Designing an antibody against an addiction module antitoxin

The antibody covers a patch of loops and strands on its target, an addiction module antitoxin, where hydrophobic side chains, exposed backbone and charged groups lie close together. All structures and binding effects here are computed, not measured.

Target sequence: MTDQPFIQVEASATFNRNLRTLAKKYRSIRNDIQPVIEQLQQGELPGDQIPGVSYAIFKLRVRNSDAQKGKSGGYRLIYYVKTATGIILLTVYTKSEQVDIAAKDIQSIIAEYEQQTINDEERDI

Starting antibody variable domains: VH: QVQLQESGPGLVKPSETLSLTCTVSGFSVTDHNLHWVRQAPGKGLEWLGVIDTEGGTDYNTPFTSRLTISVDTSKNQFSLKLSSVTAADTAVYYCARSRQFTLDHWGQGTLVTVSS VL: EIVLTQSPDFQSVTPKEKVTITCRASQSVLNFLHWYQQKPDQSPKLLIKHASTLVSGIPSRFSGSGSGTDFTLTINSLEAEDAATYYCQQGYIFPYTFGQGTKLEIK

Backbone model:
Amino acid sequence: MTDQPFIQVEASATFNRNLRTLAKKYRSIRNDIQPVIEQLQQGELPGDQIPGVSYAIFKLRVRNSDAQKGKSGGYRLIYYVKTATGIILLTVYTKSEQVDIAAKDIQSIIAEYEQQTINDEERDI
Amino acid sequence: QVQLQESGPGLVKPSETLSLTCTVSGFSVTDHNLHWVRQAPGKGLEWLGVIDTEGGTDYNTPFTSRLTISVDTSKNQFSLKLSSVTAADTAVYYCARSRQFTLDHWGQGTLVTVSS
Amino acid sequence: EIVLTQSPDFQSVTPKEKVTITCRASQSVLNFLHWYQQKPDQSPKLLIKHASTLVSGIPSRFSGSGSGTDFTLTINSLEAEDAATYYCQQGYIFPYTFGQGTKLEIK
């Protein structure tokens, strides 16, 4: 029996685009990521905080079940704890395709996400 | 068993560079974010900076021009260098590990005195 | 930078009594507020993580509450060994910051 509040997990446009691209090569990616989404929805915060940015940004290593044995190929999932009940999946990549993520890239993804949210709120009014 | 142990000289002359090493056991320096925190005698705790699992760093604002944190994965160690020290840098220096965004394990601390 | 302000700075307390220490953040840190105990000549020890979660091995007389900007550490029956300095710390955004500390002494 859990006493945790429910957390809304959303995805940025960048996350969705990268997920689709990776899914072409790694067919199990959605199954590999689903347990992480469930952890986040339960209020668990896996991974480590990324320095060098003004936001609560976290990097999580996720096992890639499609990766060849003996190769480094796990996913990196970047997420943003925006509010007490709201988490935004910012991006996902593999170490083989991207060594790391720069602070300016994180800031750009957040800026794009925030602009989309403002536009949606203005339409709803 | 998770342990962190600071080492380095206890006395540093003004204007020189303070250099400390933290030796880590029970986990790899690449598993978690690693921090330096200091405490001047009779004063509160002051966070100095962090190095992440891939070498990214962030330093507290007063130290951005003087502080370097680095890791040596082959020795399972990480280090602090603080240049151009003054008497105001006299403190006990702690290394610490963060897990789930808390500083859950600390070294015993080492006193560094800056004196002529 | 997120400033944490503790209250009180110092308190002299009779054994067996209830003690409360407050921590106020200059902006919301959600529940990323942690409490540490430091005894003389020792390193800090984590007591409470994420505002209210008691760390394994810490006596149940310690508890934490709050979210956002206002947080409280409570000791429900003070024991002599609880004489120490207590710090709050936010881990929401870098740089991490600490409160100025609250020193508890036993009468």
């Amino acid at each position: 029996m859990t006493d945790q509040p429910f957390i809304q997990v959303e995805a940025s446009a960048t996350f969705n685009r990268n997920l689709r691209t990776l899914a072409k090569k790694y067919r199990s990616i959605r199954n590999d990521i689903q347990p992480v989404i469930e952890q986040l929805q339960q209020g668990e915060l896996p991974g480590d905080q990324i320095p060098g940015v003004s936001y609560a940004i976290f990097k999580l290593r996720v096992r890639n079940s499609d990766a060849q044995k003996g190769k480094s190929g796990g996913y990196r999932l970047i997420y943003y704890v925006k509010t007490a009940t709201g988490i935004i999946l910012l991006t996902v990549y593999t170490k083989s395709e991207q060594v790391d993520i720069a602070a300016k890239d994180i800031q750009s993804i957040i800026a794009e996400y925030e602009q989309q949210t403002i536009n949606d709120e203005e339409r709803d009014i | 068993q998770v342990q962190l142990q600071e080492s380095g000289p206890g006395l540093v002359k003004p204007s020189e560079t303070l250099s400390l090493t933290c030796t880590v056991s029970g986990f790899s320096v690449t598993d978690h974010n690693l921090h330096w925190v200091r405490q001047a005698p009779g004063k509160g705790l002051e966070w100095l900076g962090v190095i992440d699992t891939e070498g990214g760093t962030d330093y507290n604002t007063p130290f951005t021009s003087r502080l370097t944190i680095s890791v040596d994965t082959s020795k399972n160690q990480f280090s602090l260098k603080l240049s151009s020290v003054t008497a105001a840098d006299t403190a006990v220096y702690y290394c610490a590990r963060s897990r789930q965004f808390t500083l859950d394990h600390w070294g015993q601390g080492t006193l560094v005195t800056v004196s002529s | 930078e997120i400033v944490l302000t503790q209250s009180p700075d110092f308190q002299s307390v009779t054994p067996k009594e209830k003690v409360t220490i407050t921590c106020r953040a200059s902006q919301s840190v959600l529940n990323f507020l942690h409490w540490y105990q430091q005894k003389p000549d020792q390193s800090p020890k984590l007591l409470i993580k994420h505002a209210s979660t008691l760390v394994s091995g810490i006596p149940s007389r310690f508890s934490g509450s709050g979210s956002g900007t206002d947080f409280t550490l409570t000791i429900n029956s003070l024991e002599a060994e609880d004489a120490a300095t207590y710090y709050c710390q936010q881990g929401y955004i870098f740089p991490y910051t600490f409160g100025q500390g609250t020193k508890l002494e036993i009468k």

H: and L: mark the antibody's heavy and light chains, and unprefixed residues belong to the target. Numbering is sequential along each chain.

Initially, the antibody's binding loops (CDRs) meet the target loop running from Leu45 to Gly52. CDR-H2 also reaches Lys59 and Arg76, while CDR-L1 rests against Val81, Thr83 and Ala84. Each variant is built on, and compared with, the baseline: the best design so far.

1. Problem: Is phenylalanine in place of L:Leu30 an upgrade or a downgrade for binding? Solution: A predicted downgrade, so the baseline stays. Either side chain at this CDR-L1 position lies against Thr83 and Ala84, suggesting that the ring adds bulk without finding a new partner.

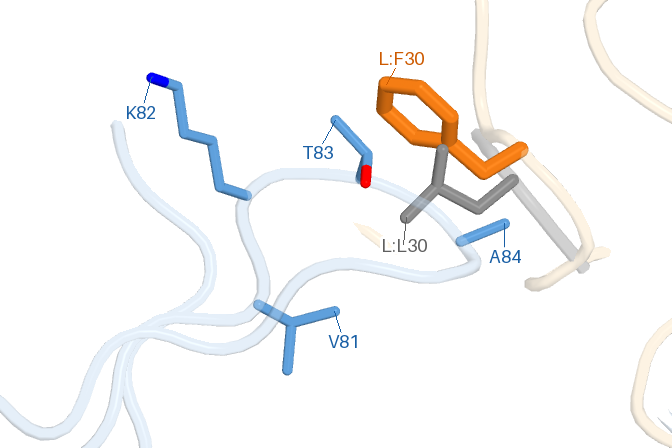
Phenylalanine (orange) in place of L:Leu30 (gray), with target residues Thr83, Ala84 and their neighbors in blue. Only one of the repeated predictions is pictured each time, with dashes for its possible hydrogen bonds; a bond that most other predictions lack is treated as absent in the text.

2. Problem: With leucine in place of L:Ile93, binding roughly matches the baseline. True or false? Solution: True in the prediction, and the swap is not kept. These similarly sized hydrophobic residues appear interchangeable here in CDR-L3, each touching Tyr55 and Ala56.

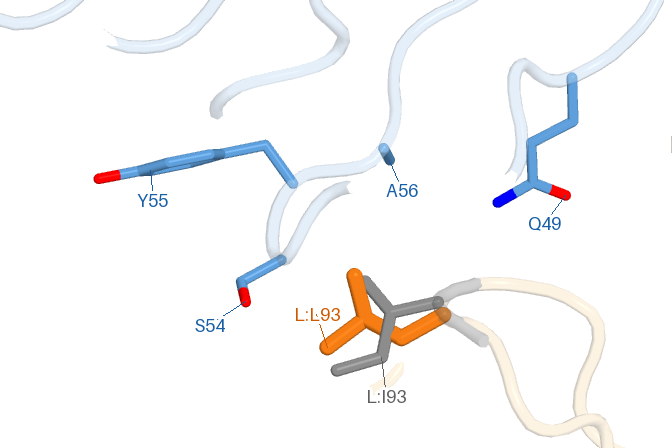
Leucine in place of L:Ile93, beside Tyr55 and Ala56.

3. Problem: Before we order threonine in place of H:Asp58, does it hurt binding? Solution: Yes, predicted binding suffers badly, and aspartate stays. This CDR-H2 residue sits against Pro51 and hydrogen-bonds to the Gly52 backbone. Branched threonine may be unable to reproduce that geometry, but the variant has no reliable modelled placement to check.

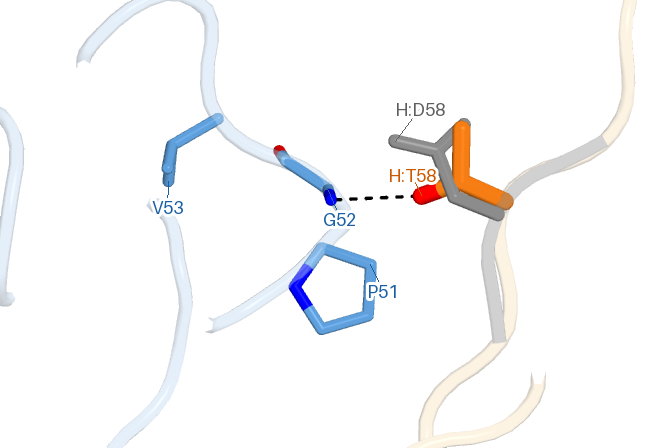
Threonine in place of H:Asp58, near Pro51, Gly52 and Val53.

4. Problem: Is aspartate in place of H:Asn33, with methionine in place of L:Phe94, an upgrade or a downgrade? Solution: A large predicted downgrade, and neither is kept. In the baseline, H:Asn33 in CDR-H1 hydrogen-bonds to the Gln49 backbone, while L:Phe94 in CDR-L3 covers Gln49, Ile50 and Pro51. Aspartate lacks asparagine's hydrogen-bond donor and methionine lacks a flat ring. Either could matter, but how the variant sits is uncertain.

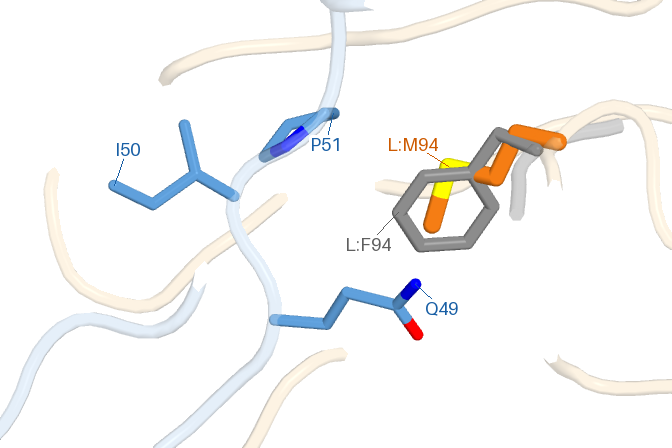
Methionine in place of L:Phe94, overlaid on the baseline pose by Gln49, Ile50 and Pro51.

5. Problem: Aspartate in place of H:Glu54 and lysine in place of H:Gly56 leave binding about equal. True or false? Solution: False; predicted binding improves, making this the baseline. Within CDR-H2, the shorter acid retains salt bridges to Lys59 and Arg76. Where glycine only grazes Pro51, lysine rests on it, pairs with Asp100 and hydrogen-bonds to the Ile101 backbone. H:Asp52 and H:Thr53 also engage Lys59. A positive charge plausibly helps this acidic loop approach Asp100, though neither swap is tested alone.

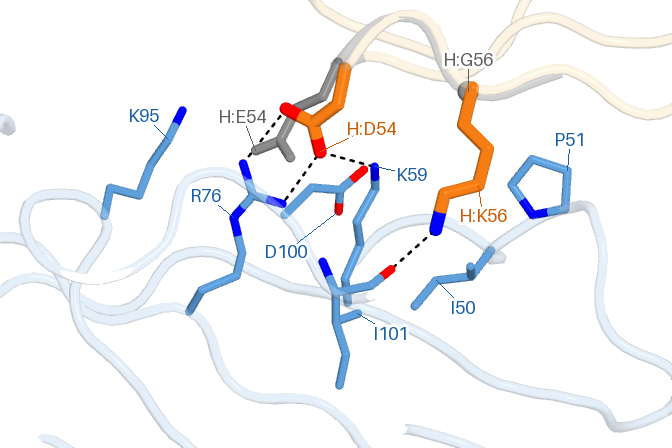
Aspartate in place of H:Glu54 and lysine in place of H:Gly56, with Pro51, Lys59, Arg76 and Asp100.

6. Problem: Does it hurt to put glutamate in place of H:Asp54, threonine in place of H:Asp58, proline in place of L:Phe32 and phenylalanine in place of L:Tyr96? Solution: Yes, predicted binding falls sharply, and the baseline stands. No trustworthy arrangement emerges. The threonine is already harmful alone, proline removes a CDR-L1 ring touching Leu45, Phe58 and Val81, and phenylalanine lacks the hydroxyl that L:Tyr96 offers Gln49.

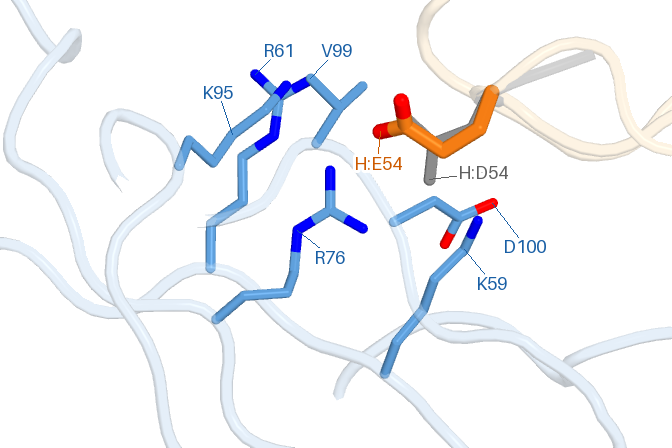
Glutamate in place of H:Asp54, overlaid on the baseline pose near Lys59, Arg76 and Asp100.

7. Problem: Is leucine in place of L:Tyr92 an upgrade or a downgrade? Solution: A computed downgrade, so tyrosine stays in CDR-L3. Leucine preserves the contact with Ala56 and its own backbone's hydrogen bond to Gln49, but cannot bond to the Val81 backbone. That loss may contribute, along with lost packing on Ala84 and Ile50 elsewhere.

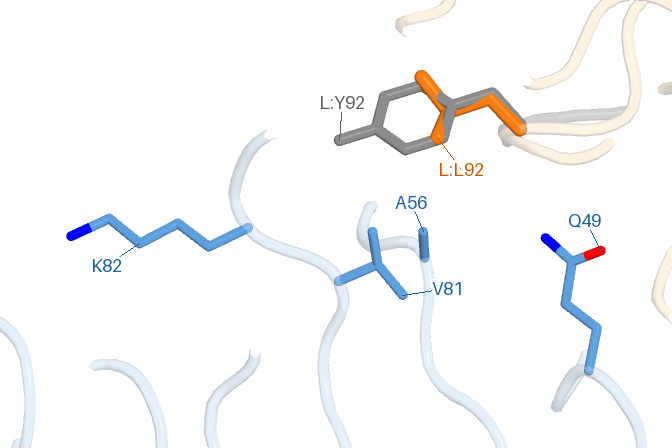
Leucine in place of L:Tyr92, with Gln49, Ala56 and Val81.

8. Problem: Asparagine in place of H:Phe101 makes little difference to binding. True or false? Solution: False; the variant is predicted to bind better and becomes the baseline. This CDR-H3 position gives up Leu45 and Gln49 but still touches Phe58. Neighboring H:Gln100 now meets Leu45 and hydrogen-bonds to its backbone, although L:Tyr92 loses its bond to Val81. The smaller residue may let the loop settle more favorably.

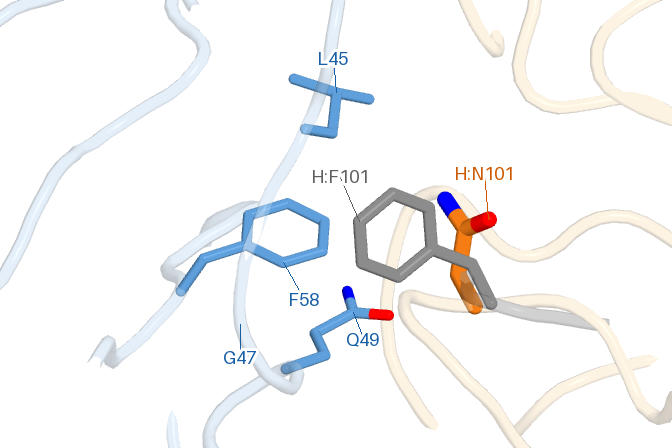
Asparagine in place of H:Phe101, among Leu45, Gly47, Gln49 and Phe58.

9. Problem: Before we order phenylalanine in place of L:Leu30 on this baseline, does it hurt? Solution: Yes, predicted binding suffers again, and leucine stays. Leucine now touches only Thr83, while the ring reaches Ala84 too. The contacts do not explain the decline: touching more target is not automatically better.

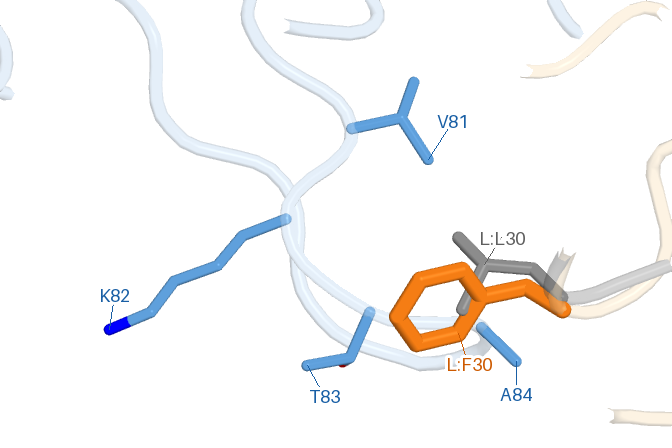
Phenylalanine in place of L:Leu30, alongside Val81 through Ala84.

10. Problem: Take glutamate in place of H:Asp52, methionine in place of H:Lys56, serine in place of L:Leu30 and asparagine in place of L:Tyr96. Upgrade or downgrade? Solution: A steep predicted downgrade, and all are discarded. The original residues contact Lys59, Asp100, Thr83 and Gln49, respectively. Methionine cannot form lysine's salt bridge, and the other swaps change side-chain reach. Without a dependable model of the complex, the cause stays open.

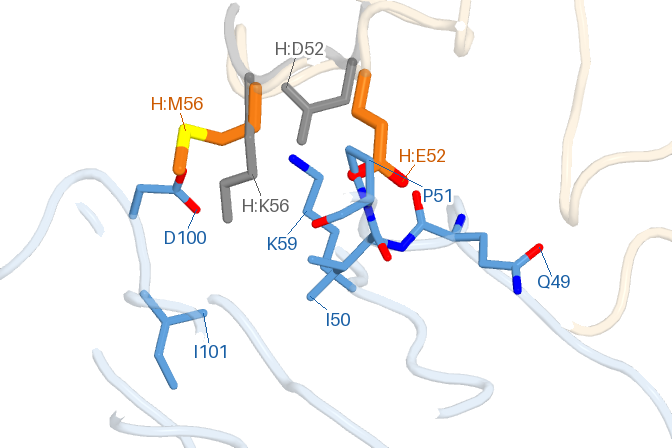
Methionine in place of H:Lys56 and glutamate in place of H:Asp52, overlaid on the baseline pose near Pro51, Lys59 and Asp100.

11. Problem: Threonine in place of H:Asp52 leaves binding about level. True or false? Solution: False; modelled binding weakens, so aspartate remains. Threonine still touches Pro51 but forfeits the Lys59 salt bridge. H:Thr53 also loses its hydrogen bond to Lys59, and H:Asp54 its bridge to Arg76, suggesting that H:Asp52 helps organize the CDR-H2 network.

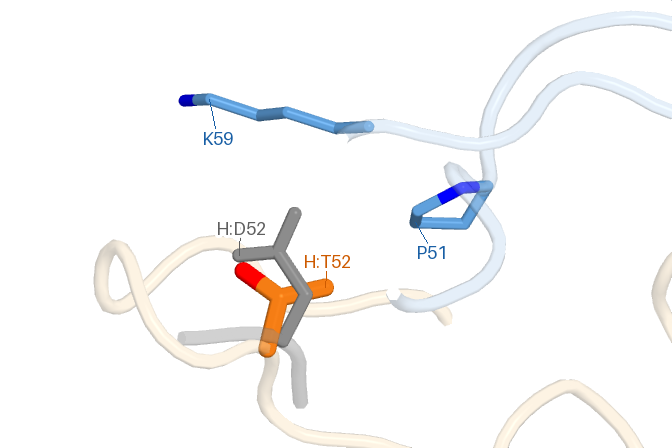
Threonine in place of H:Asp52, beside Pro51 and Lys59.

12. Problem: Is there harm in glutamate in place of H:Arg99, arginine in place of L:Asn31, serine in place of L:Gly91 and leucine in place of L:Ile93? Solution: No, together they help predicted binding, and all enter the baseline. Their own contacts change little: H:Glu99 skims Gly47 and Asp48, L:Arg31 has no stable partner, L:Ser91 keeps a backbone bond to Gln49, and L:Leu93 stays on Tyr55. However, H:Asn33, H:Ser98 and H:Asn101 all gain contacts with Asp48, while some contacts elsewhere lapse. A closer fit around Asp48 may explain the gain, but no single swap can claim it.

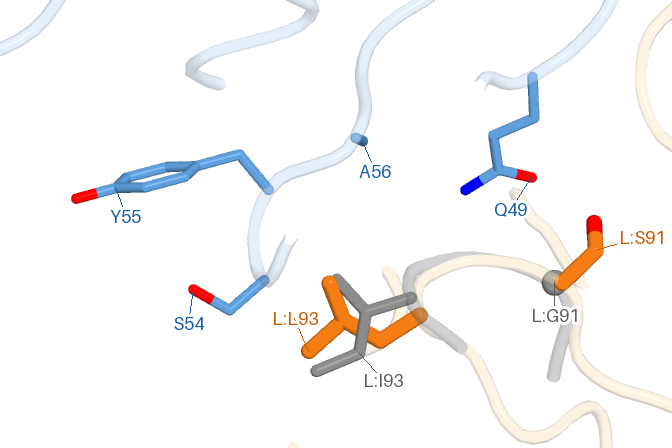
Leucine in place of L:Ile93 and serine in place of L:Gly91, with Gln49 and Tyr55.

13. Problem: Is glutamate in place of L:Phe32 an upgrade or a downgrade? Solution: A predicted downgrade, leaving the baseline unchanged. The CDR-L1 ring spans Leu45, Phe58 and Val81, whereas glutamate reaches only Leu45. A charged group probably suits this hydrophobic patch poorly.

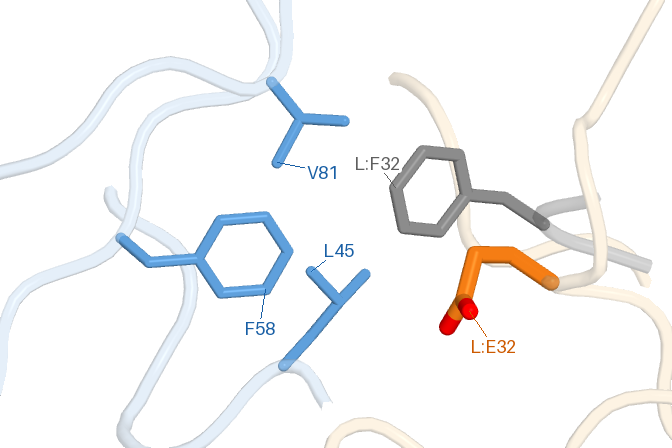
Glutamate in place of L:Phe32, with Leu45, Phe58 and Val81.

14. Problem: Binding holds steady with arginine in place of each of H:Ser98, H:Gln100 and L:Ser91, plus isoleucine in place of L:Leu93. True or false? Solution: False; computed binding is far worse, and nothing carries forward. H:Arg98 gains a salt bridge to Asp48 and a bond to Gly47, and L:Ile93 keeps Tyr55. But H:Arg100 loses glutamine's hold on Leu45 and Gly47, and L:Arg91 loses the bond to Gln49. The long arginines may crowd this target loop.

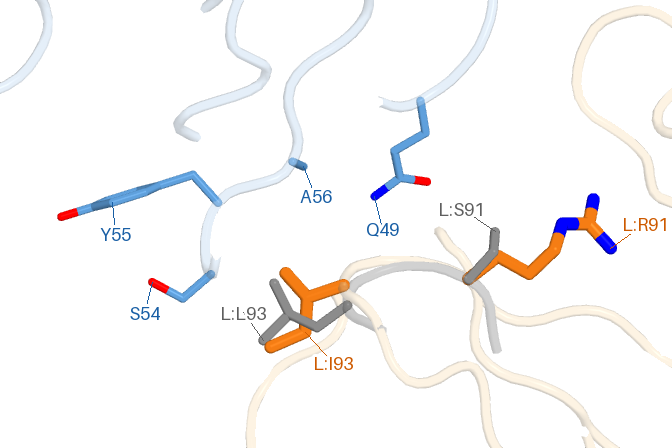
Isoleucine in place of L:Leu93 and arginine in place of L:Ser91, near Gln49 and Tyr55.

15. Problem: Would it hurt to order methionine in place of H:Lys56, phenylalanine in place of H:Asp58, arginine in place of H:Asn101 and histidine in place of L:Arg31? Solution: Yes, predicted binding suffers greatly, so the baseline holds. CDR-H2 loses its Asp100 salt bridge and its bonds to the Ile101 and Gly52 backbones. H:Arg101 trades hydrogen bonds with Asp48 and Gln49 for ones with Leu45 and Gly47, while L:His31 merely brushes Gly43 and Glu44. The lost polar contacts probably outweigh the gains.

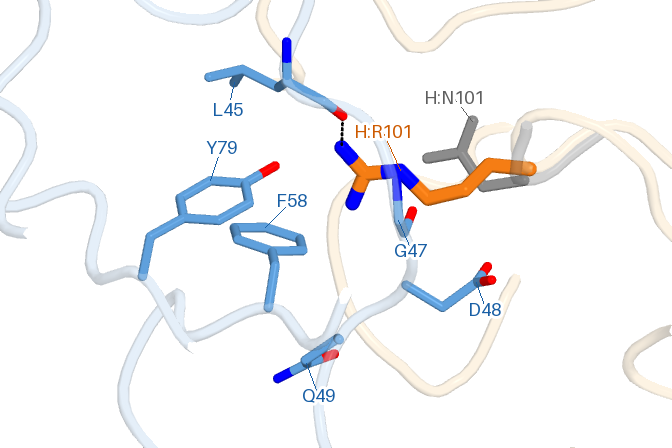
Arginine in place of H:Asn101, with the baseline overlaid on the variant's pose near Leu45, Gly47, Asp48 and Phe58.

The best design is variant 12, which includes the swaps from variants 5 and 8 and is predicted to bind far better than the start.

Final sequences: VH: QVQLQESGPGLVKPSETLSLTCTVSGFSVTDHNLHWVRQAPGKGLEWLGVIDTDGKTDYNTPFTSRLTISVDTSKNQFSLKLSSVTAADTAVYYCARSEQNTLDHWGQGTLVTVSS VL: EIVLTQSPDFQSVTPKEKVTITCRASQSVLRFLHWYQQKPDQSPKLLIKHASTLVSGIPSRFSGSGSGTDFTLTINSLEAEDAATYYCQQSYLFPYTFGQGTKLEIK

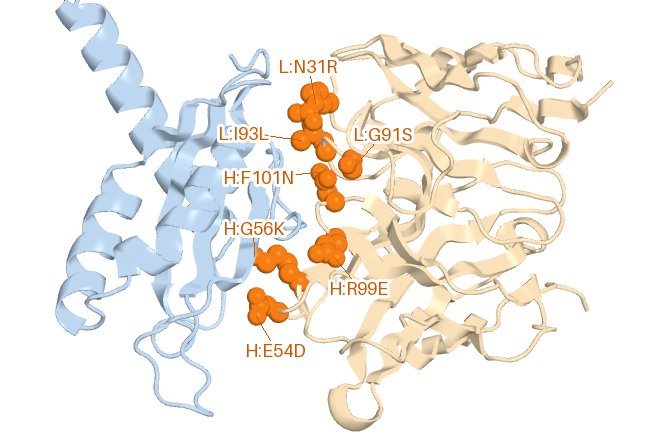
The final complex, with the target pale blue, the antibody pale orange and side chains that differ from the start as orange spheres.

What does this target want? Around Gly47, Asp48 and Gln49, the predictions favor hydrogen bonding from neutral polar residues: the side chains of H:Asn33, H:Ser98, H:Asn101 and L:Tyr96, and the backbones of H:Gln100, L:Ser91 and L:Tyr92. In CDR-H2 they favor matched charges, with H:Asp52 and H:Asp54 facing the Lys59 and Arg76 patch and H:Lys56 facing Asp100, plus H:Asp58 bonding to Gly52.

On the light chain, they favor aromatic rings at L:Phe32 and L:Tyr92, with L:Phe94 retained over Pro51 and either leucine or isoleucine against Tyr55. They argue against phenylalanine in place of L:Leu30 or H:Asn101, an acid facing the Leu45 patch, stripping CDR-H2 of its charges, and clustering arginines around Asp48 and Gln49.